Changing a small binder against a GatB YqeY domain-containing protein, one variant at a time

The target is a GatB YqeY domain-containing protein from Lactobacillaceae, and the sequence shown may be only one domain of it. A related domain occurs in GatB, a subunit of an enzyme that helps bacteria make correctly charged glutaminyl-tRNA. The binder is a minibinder of 72 residues. Every structure and every effect described here is computed, a prediction model's judgement of the interface, and none has been confirmed by experiment.

Target sequence: MSLLDNLNQDMKTAMKAKDKPTLSVVRMLKSAVMNEQINLGHDLTEDEEIAVLSRELKQRKDSVAEFEKGDRDDLATQTKAEIKVVEKYMPAQLSDDDVKQIVTDTVKDLGAESMADFGKVMGAVMPKLKGQADGKLVNQTVKDLLK

Starting binder sequence: SRRRRRMRRGLRPIGRRLRALLRRFPGDRKLRLLVKLRRSVRSDHENGLLPFDDFLSYADQFDRAFTEYERQ

Predicted structure:
């Protein structure tokens, strides 16, 4: 069942339940998916679905950080609730320890020794994670190992 | 409402351009996908599930896609 099919079903469910916060987020996700389909000219592959969801998730995580920095805890709380809805469609997330292990193993397998190897390491590790890890955590973990 | 009527009126030209393009490019897979997607947008509109800003975004994307074909 495609992401678009799931979003269509969840829109109907949220509407019937009068769950306005969930409906708002699910409609935004459907819009992101459909605009990408129109732009690309084909149904999304699983990897393309994950890319759309990851972008939507990142945008919201960045907003939470800005709201907290600006003492807008009301908006941060609301946005955190939106994040929970988006995460429902993501693959299961890896723990921080799992991410660190994958990055460490990748660094070892490549023989990476310094920040000159950063791009090589990122290029090898990102496909292994497939939307299961926060890009900021991965980036920082690689940097910490190569500094 | 005013916005609901504007969306319905905006969906008609999208349908007309699709039919015109399918006459020029029969069997084109991308145009067939765009037919499917327009039907989804219309269904959301009819069921009260289509926000106005989402409609504007879709209309812009459809216009870009059609323009690529119309330049051929």
């Amino acid at each position: 069942m495609s992401l678009l099919d799931n979003l269509n079903q969840d829109m109907k469910t949220a509407m019937k339940a009068k769950d306005k916060p969930t409906l708002s987020v699910v409609r935004m996700l459907k819009s992101a998916v459909m605009n990408e389909q129109i732009n690309l000219g084909h149904d999304l592959t699983e990897d393309e679905e994950i890319a759309v969801l990851s972008r939507e998730l990142k945008q919201r995580k960045d907003s939470v950080a800005e709201f907290e920095k600006g003492d807008r805890d009301d908006l941060a709380t609301q946005t955190k609730a939106e994040i929970k809805v988006v995460e429902k469609y993501m693959p299961a997330q890896l723990s921080d320890d799992d991410v660190k292990q994958i990055v460490t193993d990748t660094v070892k397998d490549l023989g990476a020794e310094s920040m000159a190897d950063f791009g090589k390491v990122m290029g090898a590790v990102m496909p292994k994670l497939k939307g299961q890890a926060d890009g900021k955590l991965v980036n920082q973990t690689v940097k910490d190992l190569l500094k | 409402s005013r916005r609901r009527r504007r969306m319905r009126r905006g969906l008609r030209p999208i349908g007309r351009r699709l039919r015109a393009l399918l006459r020029r490019f029969p069997g084109d897979r991308k145009l067939r996908l765009l037919v499917k997607l327009r039907r989804s947008v219309r269904s959301d509109h009819e069921n009260g599930l289509l926000p106005f800003d989402d409609f504007l975004s879709y209309a812009d994307q459809f216009d870009r896609a059609f323009t690529e074909y119309e330049r051929q």

The site on the target is built mostly from helices, with N8, M11, K12 and M15 in one stretch and R27, K30, S31, M34, N35, Q37, I38 and N39 in another. A loop of G41, H42 and D43 follows. The surface is therefore mixed: greasy side chains such as M34 and I38 sit among the positive charges of R27 and K30, several polar groups, and the negative charge of D43.

The starting binder meets this site with its helix 3, its helix 4 and the loop between them. Each variant below is compared with the reference, meaning the best design so far. A replacement is carried forward only when its variant becomes the new reference.

The first variant carries A65E, in helix 4 of the binder. It is predicted to bind far more weakly, so the reference stays as it was. Neither the old alanine nor the new glutamate has a steady contact with the target. The modelled pose shifts, however, and binder L37 loses its contact with target Q37 while binder L49 loses M11. Why a change at this position should disturb the pose is not clear from the contacts.

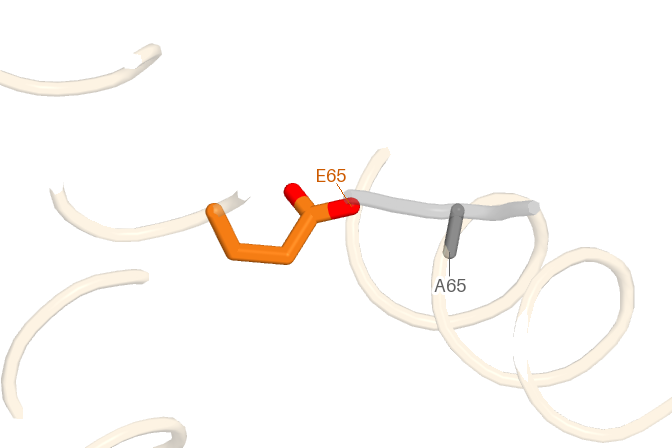
Close-up of A65E, with the old side chain in gray and the new one in orange; the target is colored blue, but none of its residues is close enough to be drawn. Dashes in these pictures mark polar contacts in a single prediction; the text goes by what most predictions agree on, which may be fewer bonds.

At the same position, the next variant has A65P. The prediction is weaker binding, and the reference is kept. P65 touches target I38, which A65 did not, and other contacts appear: binder V41 with M34, binder D54 with R27 through a salt bridge, and binder Y58 with the backbone of S31 through a hydrogen bond. Binder Q61 loses I38. The added contacts do not explain the result; a likely reason is that proline fits poorly within a helix.

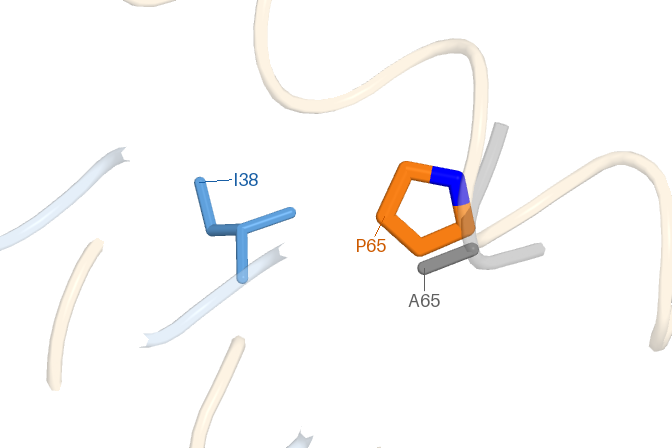
Close-up of A65P, with target residue I38.

S40G changes a residue in helix 3 of the binder. This variant is predicted to bind far more weakly and is not carried forward. In the reference, S40 hydrogen-bonds to target K30 and rests against target M34. With glycine, the model reaches no reliable arrangement, so there are no new contacts to read. Glycine has no side chain to offer K30, which may be part of the cause.

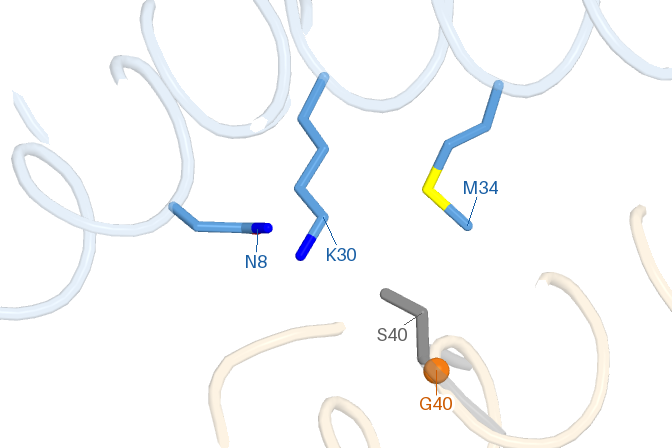
Close-up of S40G, with target residues N8, K30 and M34.

Two replacements come together in the next variant: K30D in helix 3 and Q61M in helix 4, both in the binder. Predicted binding is far weaker, and the reference does not change. Binder K30 had rested against target G41, and Q61 against target N35 and I38. No dependable pose emerges for the pair. Reversing the charge at position 30 could plausibly hurt, but this variant cannot separate that from the loss of the polar glutamine at position 61.

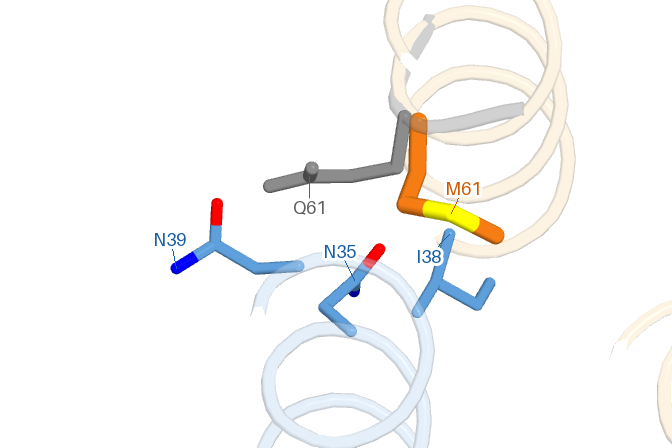
Close-up of Q61M, from the variant that also carries K30D, with target residues N35, I38 and N39.

K30Q tests binder position 30 by itself, with a side chain that is polar but uncharged. Here too the variant is predicted to bind far more weakly, leaving the reference in place. The contact of binder K30 with target G41 cannot be traced further, because the model is not confident in any pose. Since glutamine keeps the polarity but not the positive charge, the charge of lysine may matter here, although the contact with G41 alone does not show how.

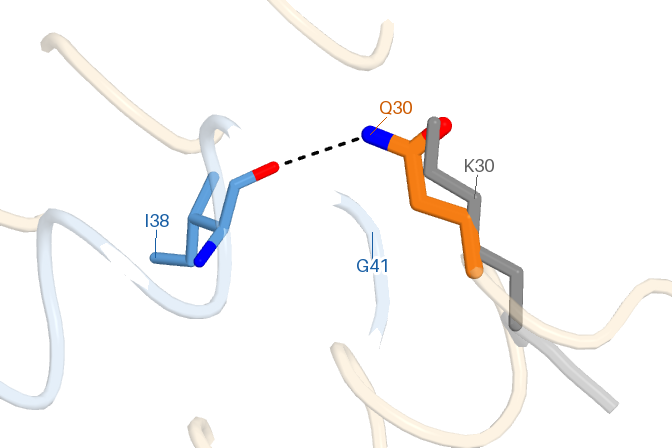
Close-up of K30Q, with target residues I38 and G41.

The next variant joins L33M and K36M, both in helix 3 of the binder. It is predicted to bind far more weakly, and neither replacement is kept. Binder L33 had rested against G41 and H42 in the target loop, while K36 formed a salt bridge with target D43. The altered binder has no trustworthy modelled pose. Methionine carries no charge and cannot form that salt bridge, a plausible cause, but the two replacements were not tested apart.

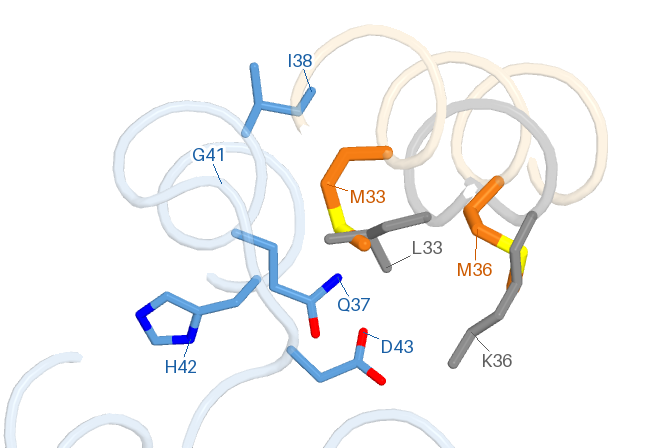
Close-up of L33M and K36M, with target residues Q37, I38, G41, H42 and D43.

L37Y puts an aromatic residue in the middle of helix 3. The variant is predicted to bind more weakly, so the leucine stays. Y37 still rests against target M34, Q37 and I38, as L37 did, and it adds hydrogen bonds to D43 and to the backbone of H42 and D43. Binder D54 also gains a hydrogen bond to S31, while binder L33 loses G41. On contacts alone this looks like a gain, so the contacts do not account for the prediction.

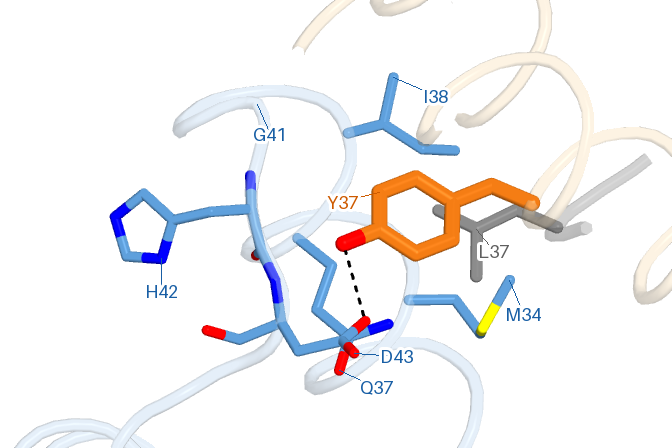
Close-up of L37Y, with target residues M34, Q37, I38, G41, H42 and D43.

D54E, in helix 4 of the binder, keeps the negative charge and lengthens the side chain. This variant is predicted to bind more tightly and becomes the new reference. D54 had only slight contact with target R27 and S31, whereas E54 forms a salt bridge with R27. The likely explanation is that the longer acid reaches the positive charge better.

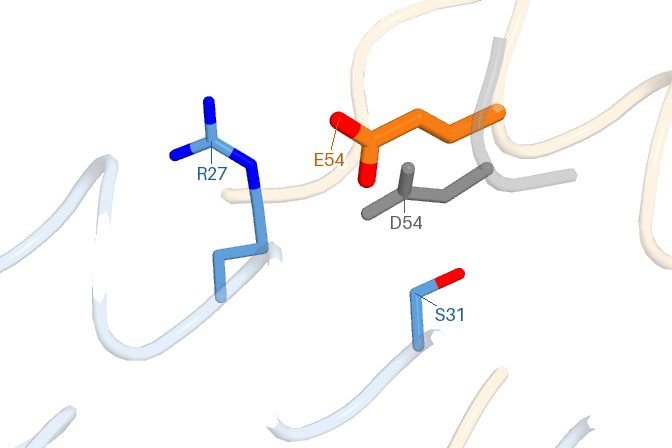
Close-up of D54E, with target residues R27 and S31.

With E54 now in the reference, the next variant combines V41T in helix 3 with E54I in helix 4. Its predicted binding is far weaker, and both positions keep their previous residues. At position 41 little changes, as valine and threonine each make only light contact with target M34. At position 54 the salt bridge with R27 disappears, and isoleucine rests against target S31 instead. Losing the negative charge beside R27 is a reasonable suspect, though V41T was present too.

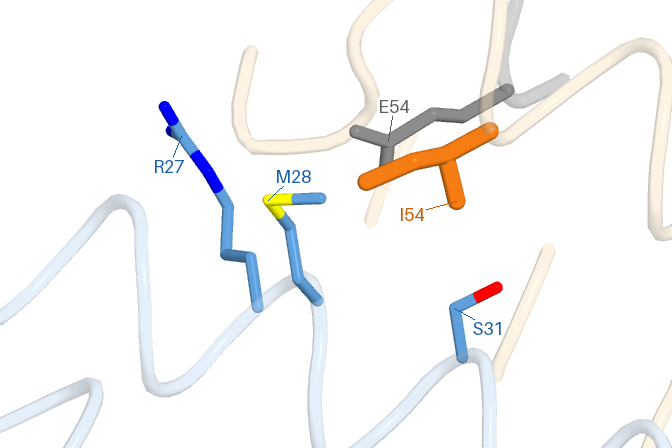
Close-up of E54I, from the variant that also carries V41T, with target residues R27, M28 and S31.

L33Q replaces a greasy residue in helix 3 with a polar one. The outcome is a prediction of tighter binding, and Q33 joins the reference. L33 had rested against target Q37, G41 and H42. Q33 keeps all three neighbors, adds I38, and hydrogen-bonds to Q37 and D43. Elsewhere, binder R29 gains G41 and E54 gains further contact with R27, while binder K30 loses G41, L37 loses Q37 and Y58 loses S31. Glutamine probably suits this spot because it can both touch the loop and answer its polar groups.

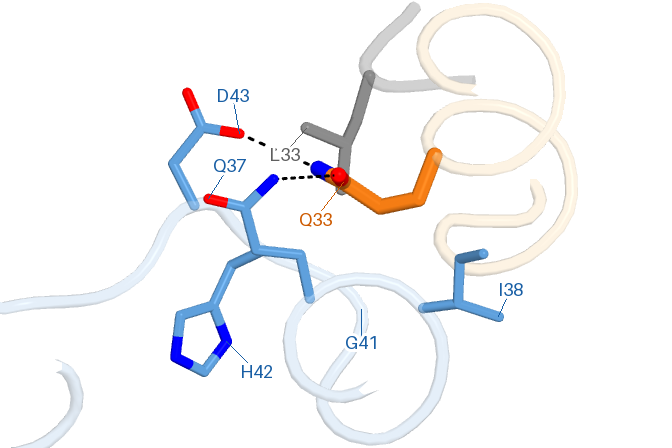
Close-up of L33Q, with target residues Q37, I38, G41, H42 and D43.

N47Q lies near the end of helix 3 in the binder. The variant is predicted to bind about as tightly as the reference, which is retained. Asparagine and glutamine both make only a glancing contact with target K12. They share the same amide chemistry and differ by a little length, so a neutral result is unsurprising.

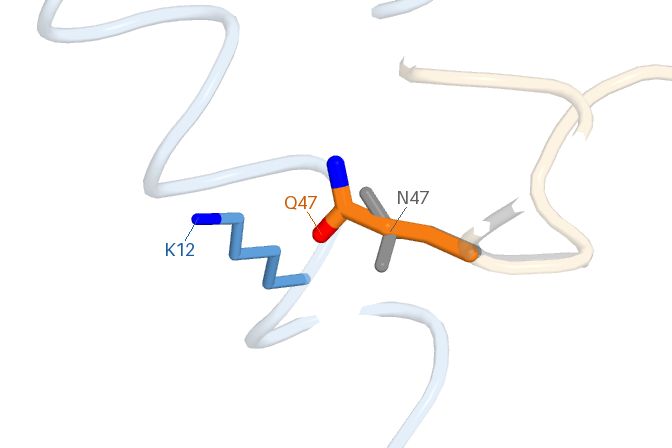
Close-up of N47Q, with target residue K12.

L34M swaps one greasy side chain for another in helix 3. No real change in predicted binding follows, and leucine remains in the reference. Both residues rest against target I38, and no other contact is altered. The similar size and greasy character of the two side chains may explain why they appear interchangeable here.

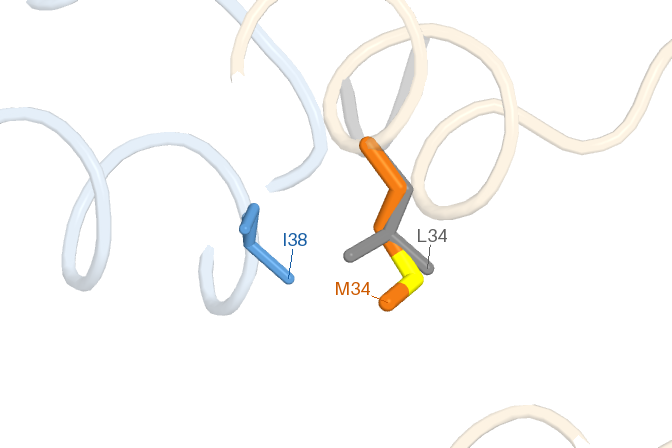
Close-up of L34M, with target residue I38.

The next variant pairs P51E, in the loop before helix 4, with Q61E in helix 4. Together they leave predicted binding about level, and the reference stands. P51 had rested against target R27, and E51 instead forms a salt bridge with it. Q61 had hydrogen-bonded to target N35, but E61 has only faint contact with N35 and I38. A gain at one position may offset a loss at the other, but the pair does not reveal the separate effects.

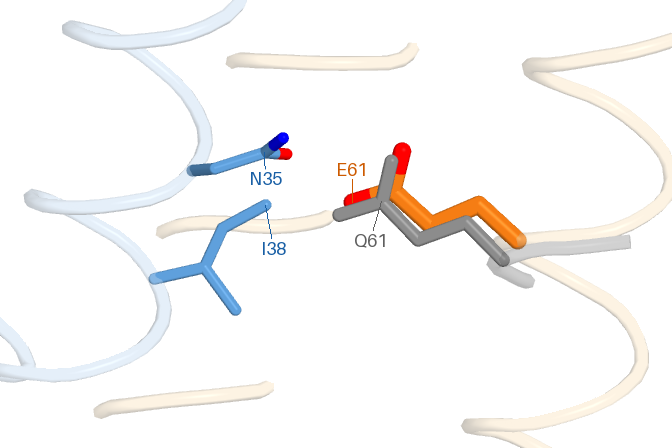
Close-up of Q61E, from the variant that also carries P51E, with target residues N35 and I38.

Q33E returns to position 33 and exchanges the neutral glutamine for a negatively charged glutamate of similar size. This variant is predicted to bind far more weakly, so Q33 is kept. The glutamine had hydrogen-bonded to target Q37 and D43 and rested against Q37, I38, G41 and H42. With glutamate the model offers no pose worth reading. Repulsion between E33 and the like charge of D43 is a plausible reason.

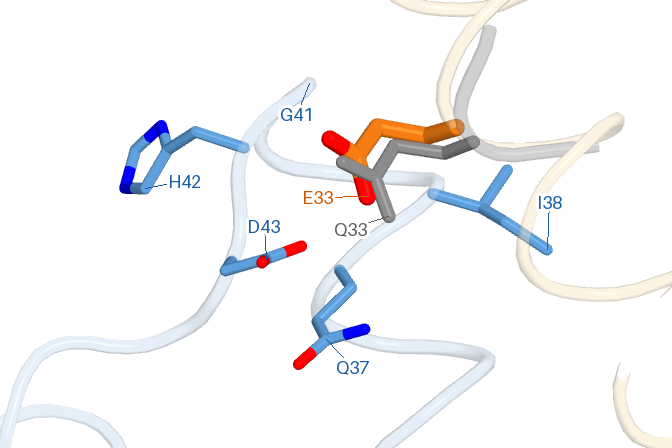
Close-up of Q33E, with target residues Q37, I38, G41, H42 and D43.

L34Y and L37M appear together in helix 3. The pair is predicted to bind more tightly, and both replacements enter the reference. Y34 rests against target I38, as L34 did, and M37 keeps the contacts of L37 with target M34 and I38. Binder Y58 gains a hydrogen bond to S31 and contact with M34, while binder S40 loses M34. The larger aromatic surface of Y34 might help, but neither replacement was tried alone, so the gain belongs to the pair.

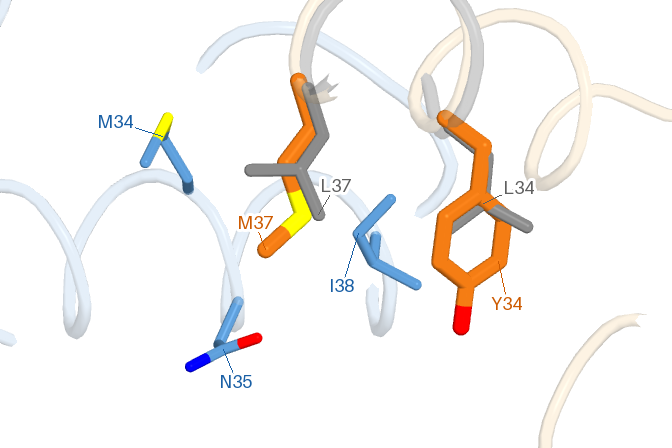
Close-up of L34Y and L37M, with target residues M34, N35 and I38.

L49F enlarges a greasy residue in the loop between helices 3 and 4. Predicted binding is essentially unchanged, and L49 stays. Both residues rest against target M11, K12 and M15, and in both cases the binder's backbone at this position hydrogen-bonds to R27. Binder Y58 loses its hydrogen bond to S31. Either greasy side chain seems able to cover this patch.

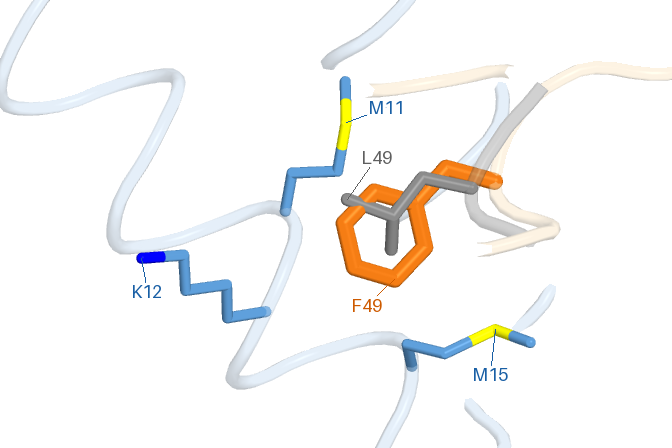
Close-up of L49F, with target residues M11, K12 and M15.

R29P changes a residue early in helix 3. The variant is predicted to bind about as tightly as the reference, and arginine is retained. Both side chains rest against target G41. The arginine's charge makes no salt bridge with the target here, which may be why its loss costs little.

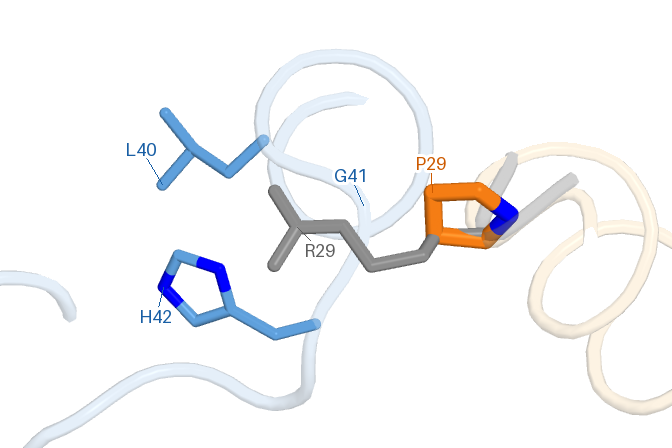
Close-up of R29P, with target residues L40, G41 and H42.

The best design is therefore the reference carrying L33Q, L34Y, L37M and D54E. It is predicted to bind far more tightly than the starting binder, with a confident modelled interface.

Final binder sequence: SRRRRRMRRGLRPIGRRLRALLRRFPGDRKLRQYVKMRRSVRSDHENGLLPFDEFLSYADQFDRAFTEYERQ

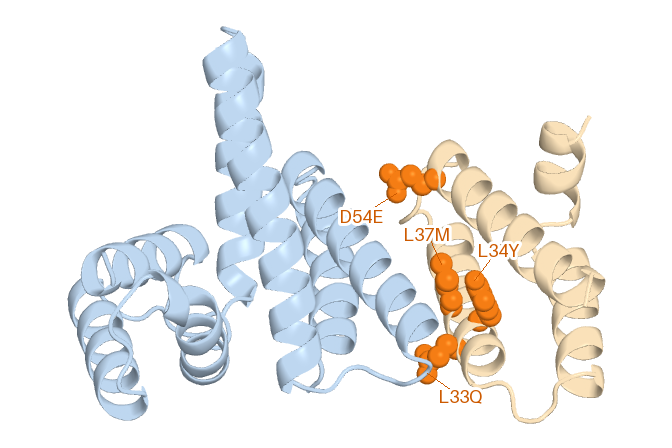
The whole final complex, with the target in pale blue, the binder in pale orange and the side chains that differ from the start shown as orange spheres.

What does this target want from a binder? The predictions favor a helix that meets the target's I38 and its G41 to D43 loop with a mixture of greasy and polar side chains. At binder position 33 they favor a neutral, polar glutamine over leucine, and disfavor glutamate, which places a negative charge near target D43. At positions 34 and 37, tyrosine and methionine are favored as a pair. Methionine alone at 34 changes little, and tyrosine at 37 is predicted to be worse than leucine.

Charge is best matched to the target's own. A glutamate at binder position 54 suits R27, and a greasy residue there is best avoided, though that warning comes from a variant with a second replacement. Lysine at binder position 36 pairs with D43, and D44 pairs with target K30; the first was altered only alongside another residue, and the second was never altered. Lysine at binder position 30 also looks worth keeping, although its contacts do not fully say why.

S40 is best kept rather than cut back to glycine. A65 is best left alone, even though it does not touch the target. Position 49 needs a greasy side chain, with leucine and phenylalanine predicted to serve equally well against M11, K12 and M15. Positions 29 and 47 tolerate the replacements tried, so they offer freedom more than improvement.